Scientist: The starting design is a nanobody against a bacterial four helix bundle protein.

The target is: MEKIQRFEQLIAWQKAHAFVLEIYRITRDFPREEMYGMTNQLRRAAVSAPANIAEGFKRRSPQEKARFYNIAQASLEEARYYLILAGDLEFVVVPQALTNLADEVARLLSGLVTSVNDSQ

The nanobody is: QVQLQESGGGLVQAGGSLRLSCAASGRSSSIKSMAWFRQTPGKEREFVAAINLDDGYTLYADSVKGRLTISRGNAKNTVSLQMNVLKPDDTAVYYCAADDGPFFVLFDYWGQGTQVTVSS

Computed backbone of the complex, before any changes:
């Protein structure tokens, strides 16, 4: 098997990207007055996760890789908070499938961080 | 060395089912995860499903969720892929993969593949 050469080949990225797509889908119907508030903040946090996976993938040192993957972890947690808030404010009934997808991304990100630390 | 042998491929009508199996042999005692990937001509291999051999945690590509099921087999270091409600789009060479780590980041060992063909 050839080595992974592009971030799109990372399962963690694939799942994080799917999470972003679902975030955009559900936020489409958020109140319009939230366009520059919660909708914007939730989308930014969600996008930051796969973006930082992609950036970390191209970093050469394990320390730099881990740094970007940890930023992705933090961004995912920020997005999870906004989902809780959106549900509590009744902007959406958060689908269980979306919550499950976030959990999958979190587990994969944890594994990605551990794998680069173990390679030292 | 770890050797992976796939079996169970073949020709099936749309809507039908197949069960793929894969067994790891050789120096396979350290294997912690196994997975299925698939590839159609002219495209890159795509992730299908993975399983942690110790705790049974499973992960699926979004495109196959609900139709394909990965499970540990009865024998040590054996996995299967139950494929239901097959579509022509599922036609591909299916590869078994394995890794010493449980994180689904990289898979170092690969089988030769088994052809699955779904006719309309």
């Amino acid at each position: 098997m050839e080595k992974i050469q592009r971030f799109e080949q990372l399962i963690a990225w694939q799942k994080a990207h799917a999470f972003v797509l679902e975030i955009y889908r559900i936020t489409r119907d958020f109140p319009r007055e939230e366009m520059y508030g919660m909708t914007n903040q939730l989308r930014r946090a969600a996008v930051s996760a796969p973006a930082n996976i992609a950036e970390g993938f191209k970093r050469r040192s394990p320390q730099e890789k881990a740094r970007f993957y940890n930023i992705a972890q933090a961004s995912l947690e920020e997005a999870r908070y906004y989902l809780i808030l959106a549900g509590d404010l009744e902007f959406v009934v958060v689908p269980q499938a979306l919550t499950n997808l976030a959990d999958e991304v979190a587990r994969l990100l944890s594994g990605l961080v551990t794998s680069v630390n173990d390679s030292q | 060395q770890v050797q992976l042998q796939e079996s169970g491929g073949g020709l099936v009508q749309a809507g039908g089912s197949l069960r793929l199996s894969c067994a790891a042999s050789g120096r396979s005692s350290s294997i912690k995860s196994m997975a299925w990937f698939r590839q159609t001509p002219g495209k890159e291999r795509e992730f299908v499903a993975a399983i942690n051999l110790d705790d049974g945690y499973t992960l699926y590509a979004d495109s196959v969720k609900g139709r394909l099921t990965i499970s540990r087999g009865n024998a040590k270091n054996t996995v299967s892929l139950q494929m239901n409600v097959l579509k022509p789009d599922d036609t591909a060479v299916y590869y078994c993969a394995a890794d010493d780590g449980p994180f689904f980041v990289l898979f170092d060992y690969w089988g030769q593949g088994t052809q699955v063909t779904v006719s309309s």

How does it sit?

Colleague: Numbering each chain sequentially, the binder's CDR3 loop lays Phe103, Phe104 and Val105 along a target helix at Leu108, Gly111, Leu112 and Thr114. In CDR2, Asp55 and Tyr57 meet target Arg107, while Leu59 spans two helices. Framework residues Glu44 and Asp62 form salt bridges with target Arg6 and Lys15. All structures and outcomes here are computed, not measured.

Scientist: Does binding rise after mutating the binder's Tyr57 to Gly and Phe104 to Tyr?

Colleague: No, predicted binding falls sharply. The original rings rest on target Arg107 and Leu108, respectively. Glycine removes one ring and tyrosine makes the other more polar, but no reliable pose emerges to show which matters.

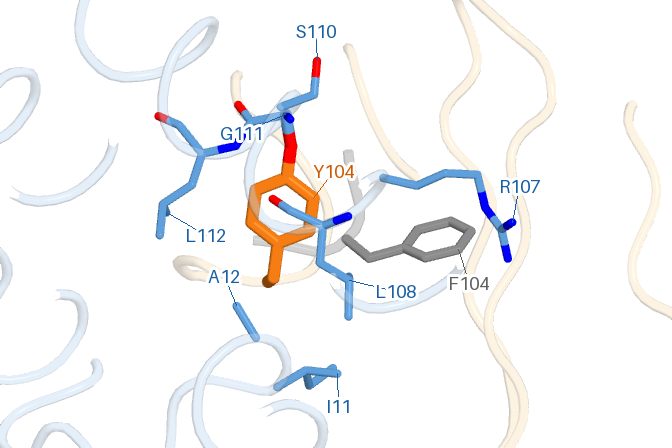
Binder Phe104 to Tyr is shown near target Leu108 and Gly111, with the old side chain gray, the new one orange and target residues blue. In every panel, a dashed line is a polar contact in that particular model; the description keeps to bonds found in a majority of the models.

Scientist: I need something at least as good as the start. Does Tyr57 to Phe with Leu106 to Arg clear that bar?

Colleague: No, it is predicted to fall far short, and its placement is uncertain. The ring beside target Arg107 loses its hydroxyl, and a charge replaces the leucine against target Ile4, plausibly a poor match for that greasy neighbour.

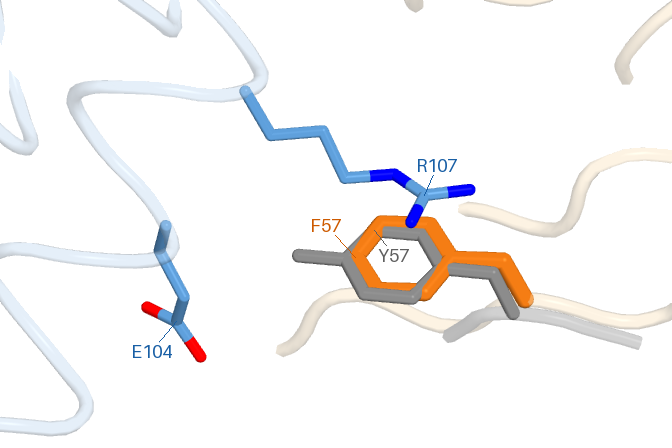
Binder Tyr57 to Phe is shown beside target Glu104 and Arg107.

Scientist: Is the design with Gly101 to Asn and Phe103 to Tyr stronger or weaker?

Colleague: Stronger, by prediction, so it becomes the current lead. Tyr103 keeps the contacts with target Gly111 and Thr114, adds Ser115 and hydrogen bonds to Asp118. Asn101, like the glycine, makes no lasting contact, though it could restrict the loop. Either mutation may contribute.

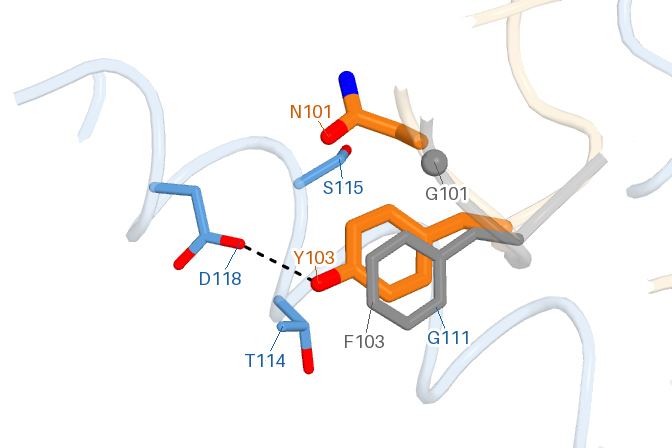
Binder Phe103 to Tyr and Gly101 to Asn appear with target Thr114, Ser115 and Asp118.

Scientist: Carrying both forward, does binding rise after Leu59 to Phe and Tyr103 to Leu?

Colleague: No, modelled binding drops steeply, leaving no trustworthy pose. Leu59 fits among target Lys15, Glu104 and Leu108, where a ring may be too bulky. Leucine at 103 also cannot supply tyrosine's hydrogen bond.

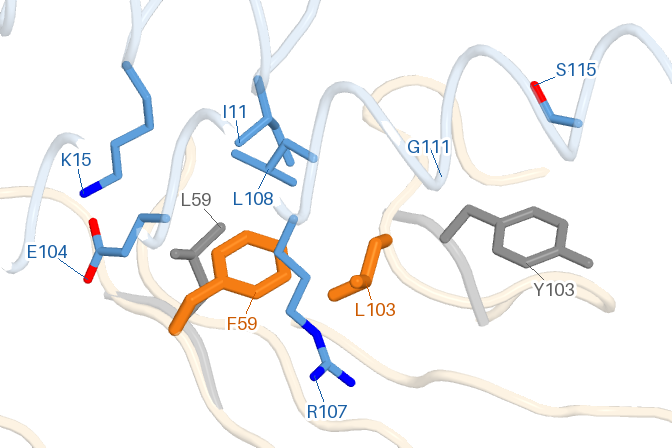
Binder Leu59 to Phe and Tyr103 to Leu are overlaid on the earlier pose near target Lys15, Leu108 and Gly111.

Scientist: Does Leu59 to Asn with Tyr103 to His at least match the current lead?

Colleague: No, the prediction puts it far below. Asn59 trades leucine's packing for a hydrogen bond to target Lys15. His103 holds target Gly111 and Thr114 but loses Ser115 and Asp118. Binder Val105 picks up Ser115, apparently too little compensation.

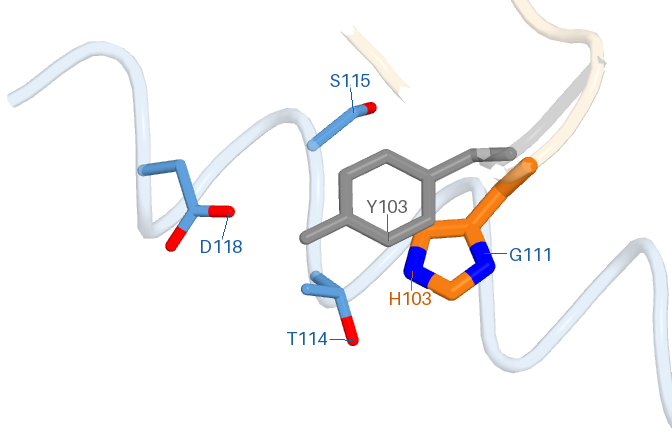
Binder Tyr103 to His is shown with target Gly111, Thr114, Ser115 and Asp118.

Scientist: Is Tyr57 to Asp with Leu59 to Lys a stronger binder or a weaker one?

Colleague: A much weaker one in the prediction, with no settled placement. Aspartate could pair with target Arg107 and lysine with Glu104, but I suspect such pairs cannot replace the original packing, especially with the target's positive Lys15 nearby.

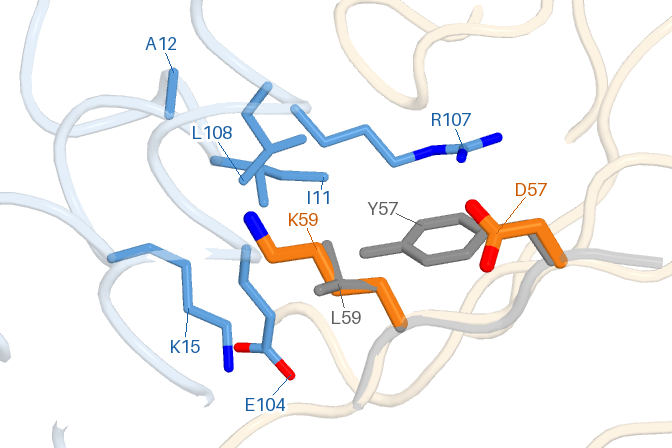
Binder Tyr57 to Asp and Leu59 to Lys are overlaid on the earlier pose near target Lys15, Glu104 and Arg107.

Scientist: Does binding improve with Tyr103 to Phe and Val105 to Pro?

Colleague: No, computed binding falls a long way, and the new contacts are unclear. Phenylalanine lacks the hydroxyl for target Asp118. Proline replaces the valine against target Leu112 and may distort the loop by constraining its backbone.

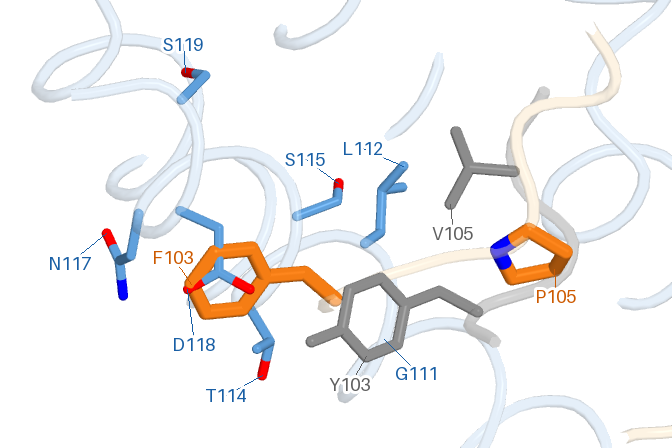
Binder Tyr103 to Phe and Val105 to Pro are overlaid on the earlier pose near target Leu112 and Asp118.

Scientist: Does Asn52 to His with Leu59 to Asn meet the current lead's standard?

Colleague: No, it is expected to miss by a wide margin. Asn52 only grazes target Arg107, while replacing Leu59 puts a polar group where target Leu108 had a hydrophobic partner. Without a dependable pose, the cause stays open.

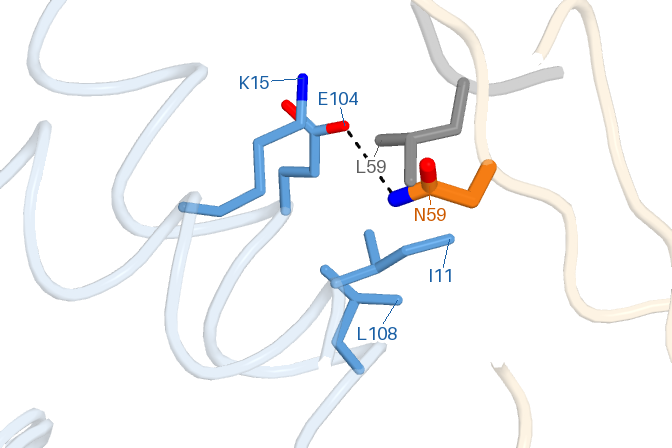
Binder Leu59 to Asn is shown among target Ile11, Lys15, Glu104 and Leu108.

Scientist: Stronger or weaker with Leu59 to Arg and Val105 to Ile?

Colleague: Far weaker, as modelled, with no clear placement. Arginine brings a long, positive side chain to the site beside target Lys15, and isoleucine adds a little bulk by target Leu112. Their effects cannot be separated.

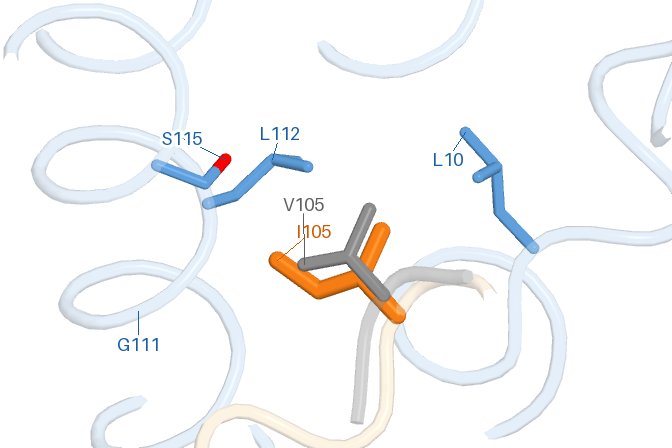
Binder Val105 to Ile is overlaid on the earlier pose near target Leu10, Leu112 and Ser115.

Scientist: Does binding rise after Tyr103 to Val and Val105 to Phe?

Colleague: No, predicted binding falls heavily. Valine may be too short to cover target Gly111 and Thr114. The pose is too uncertain to tell whether the new ring fits against target Leu112.

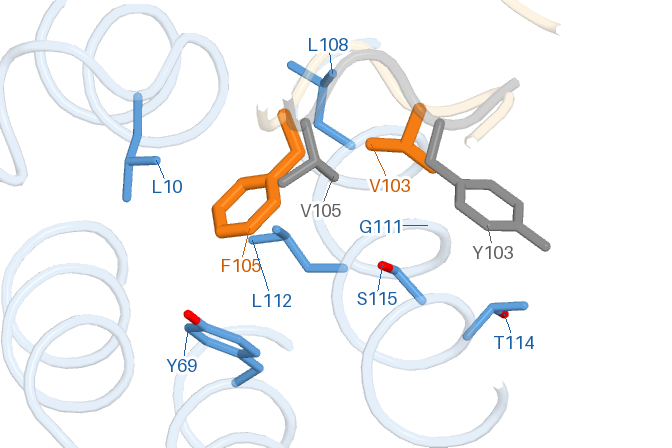
Binder Tyr103 to Val and Val105 to Phe appear with target Tyr69, Gly111, Leu112 and Thr114.

Scientist: Is Tyr57 to Leu with Tyr103 to His at least as good as the current lead?

Colleague: No, it is predicted to be much worse. Target Arg107 loses both its packing partner at 57 and its salt bridge to binder Asp55. His103 retains only target Gly111 and Thr114, although binder Val105 now touches Gly111 too.

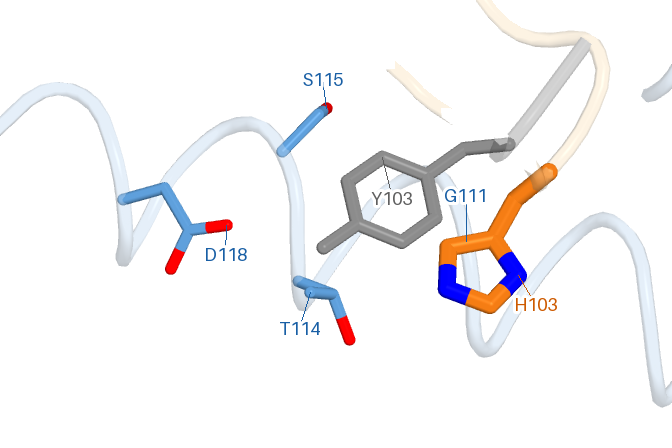
Binder Tyr103 to His appears beside target Gly111, Thr114 and Asp118.

Scientist: Do Tyr57 to Ile and Phe104 to Leu strengthen or weaken binding?

Colleague: They weaken it greatly in the prediction, and no convincing pose remains. Both replacements are hydrophobic, so perhaps the broad, flat shape of the rings matters against target Arg107, Leu108 or both.

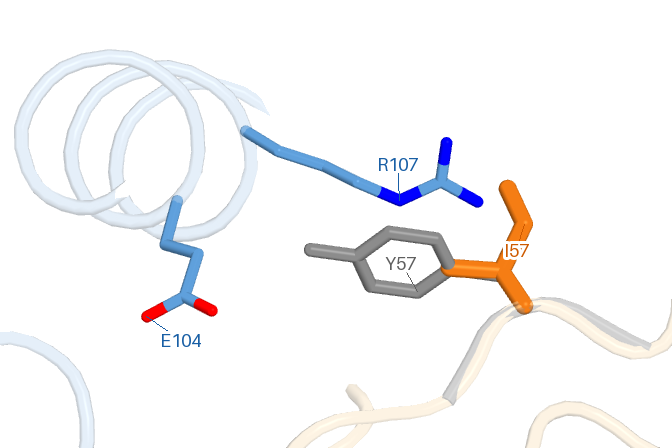
Binder Tyr57 to Ile is overlaid on the earlier pose near target Glu104 and Arg107.

Scientist: Does binding increase with Tyr57 to Arg and Phe104 to Tyr?

Colleague: No, computed binding drops sharply. Arg57 sits close to target Arg107, suggesting repulsion, and binder Asp55 loses its salt bridge there. Tyr104 still rests on target Leu108, but binder Tyr103 slips off target Ser115.

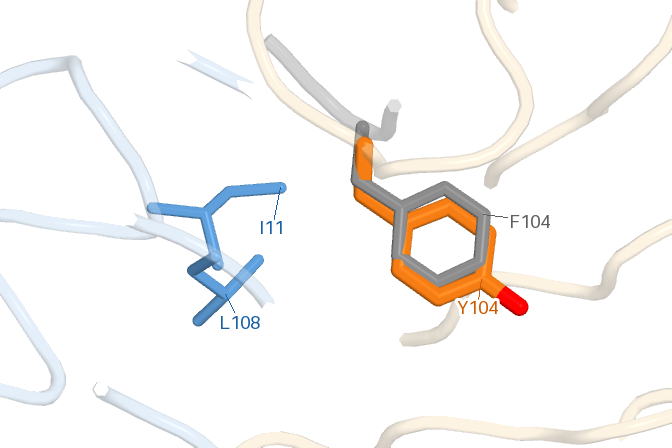
Binder Phe104 to Tyr is shown with target Ile11 and Leu108.

Scientist: Does Ser29 to Phe with Val105 to Tyr clear the current lead's bar?

Colleague: Yes, it is predicted to surpass it, and becomes the current lead. Valine touches only target Leu112, whereas Tyr105 also reaches Leu10, Ser115 and Val116 and hydrogen bonds to Tyr69, seemingly filling room between helices. Binder Leu106 gains a backbone hydrogen bond with target Ile4 and contact with Phe57, while binder Phe107 meets target Ile11. Position 29, in CDR1, has no steady contact before or after, but an indirect contribution remains possible.

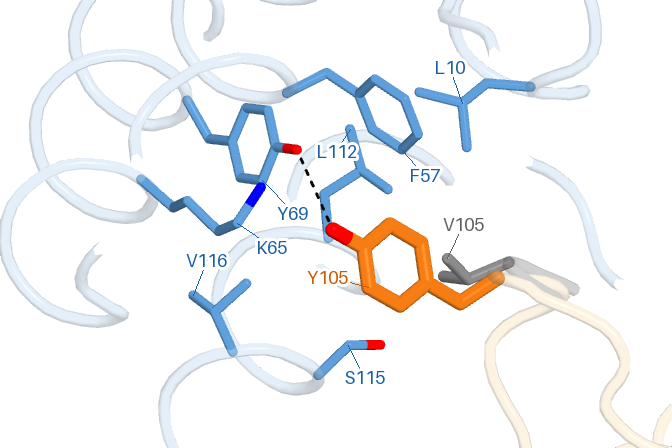
Binder Val105 to Tyr is shown among target Leu10, Tyr69, Leu112, Ser115 and Val116.

Scientist: With those kept, is Leu59 to Val plus Phe104 to Val stronger or weaker?

Colleague: Much weaker, by prediction, with its placement unresolved. Both original side chains lean on target Leu108, and shortening them together probably leaves that patch poorly covered.

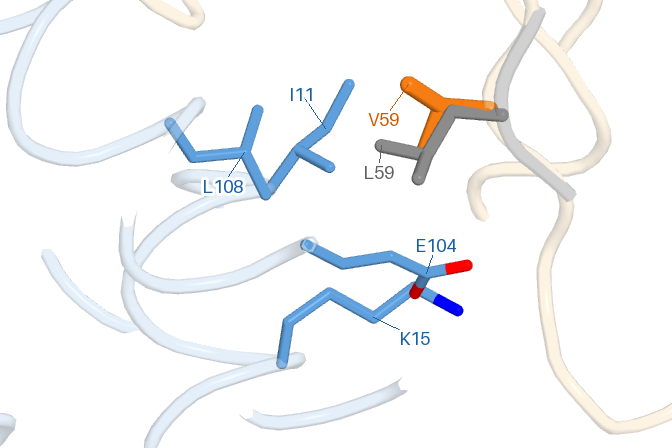
Binder Leu59 to Val is overlaid on the earlier pose near target Lys15, Glu104 and Leu108.

Scientist: Does binding rise after Tyr57 to Phe and Tyr105 to Val?

Colleague: No, modelled binding falls steeply. Phe57 still meets target Arg107, but Val105 reaches only target Leu112, and binder Leu106 and Phe107 lose their added contacts. Tyr103 regains a hydrogen bond to target Asp118 that the current lead lacks. The losses suggest Tyr105 supports the loop, though the mutation at 57 may also cost something.

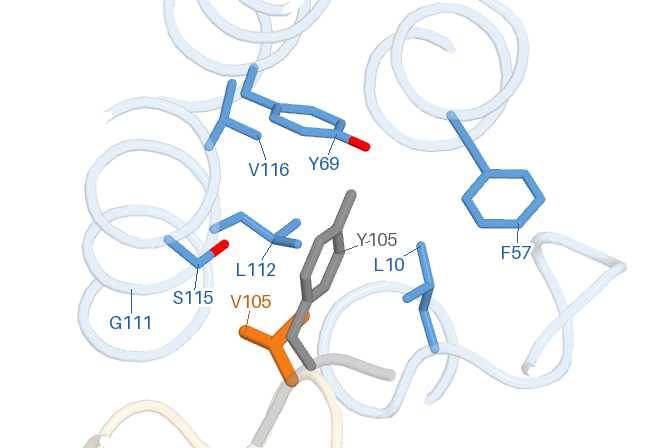
Binder Tyr105 to Val is shown near target Leu10, Tyr69, Leu112 and Val116.

Scientist: Does Asn101 to Ser with Tyr103 to Asn at least equal the current lead?

Colleague: No, it is expected to fall far short. In the current lead, Asn101 hydrogen bonds to target Ser115 and Tyr103 covers target Gly111 and Thr114. Neither smaller replacement holds a contact. Binder Leu106, Asp108 and Trp110 also lose target Phe57, Lys3 and Glu2, respectively, suggesting a wider shift.

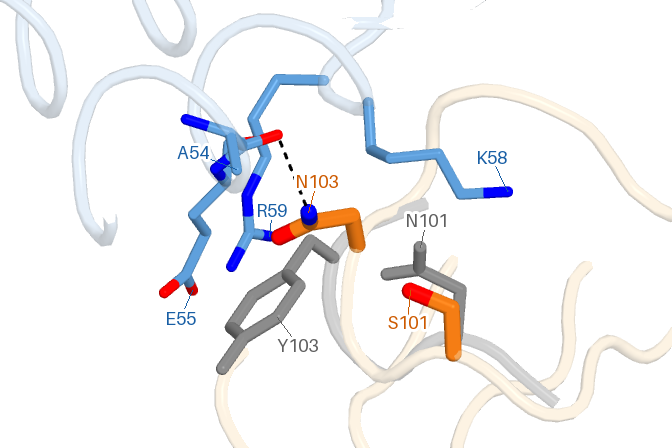
Binder Asn101 to Ser and Tyr103 to Asn appear near target Ala54, Glu55, Lys58 and Arg59, with the old binder overlaid on the new pose.

Scientist: Which design is best overall?

Colleague: The one carrying Ser29 to Phe, Gly101 to Asn, Phe103 to Tyr and Val105 to Tyr. It is predicted to bind far better than the start, with a confidently modelled interface.

Its sequence is: QVQLQESGGGLVQAGGSLRLSCAASGRSFSIKSMAWFRQTPGKEREFVAAINLDDGYTLYADSVKGRLTISRGNAKNTVSLQMNVLKPDDTAVYYCAADDNPYFYLFDYWGQGTQVTVSS

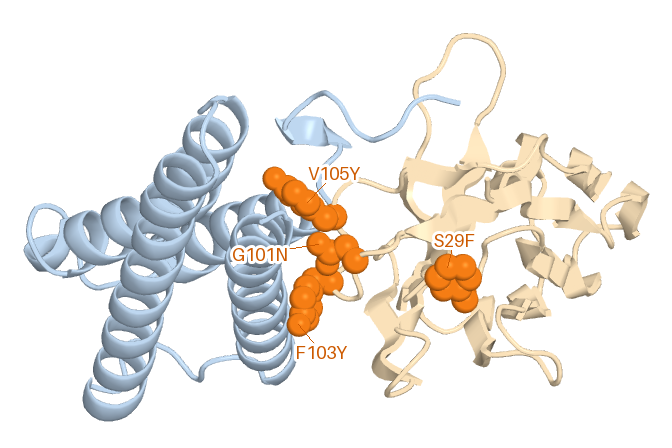
The whole complex shows the target in pale blue and the binder in pale orange, with side chains that differ from the start as orange spheres.

Scientist: What does this target want from a binder?

Colleague: The predictions favor an aromatic CDR3: Tyr103 over target Gly111 and Thr114, Phe104 on target Leu108, and Tyr105 combining packing around target Leu112 with a hydrogen bond to Tyr69. Alongside, binder Asn101 offers target Ser115 a polar partner, and hydrophobic Leu106 holds target Ile4 and Phe57.

In CDR2, they favor leucine at 59, with tyrosine at 57 and an acidic Asp55 facing target Arg107. The framework salt bridges to target Arg6 and Lys15 persist in the best design.

They disfavor designs that remove the rings at binder positions 57, 103 or 104, replace Leu59, or bring positive charge beside target Arg107 or Ile4. Since every design changes two residues at once, each single-position preference remains an inference.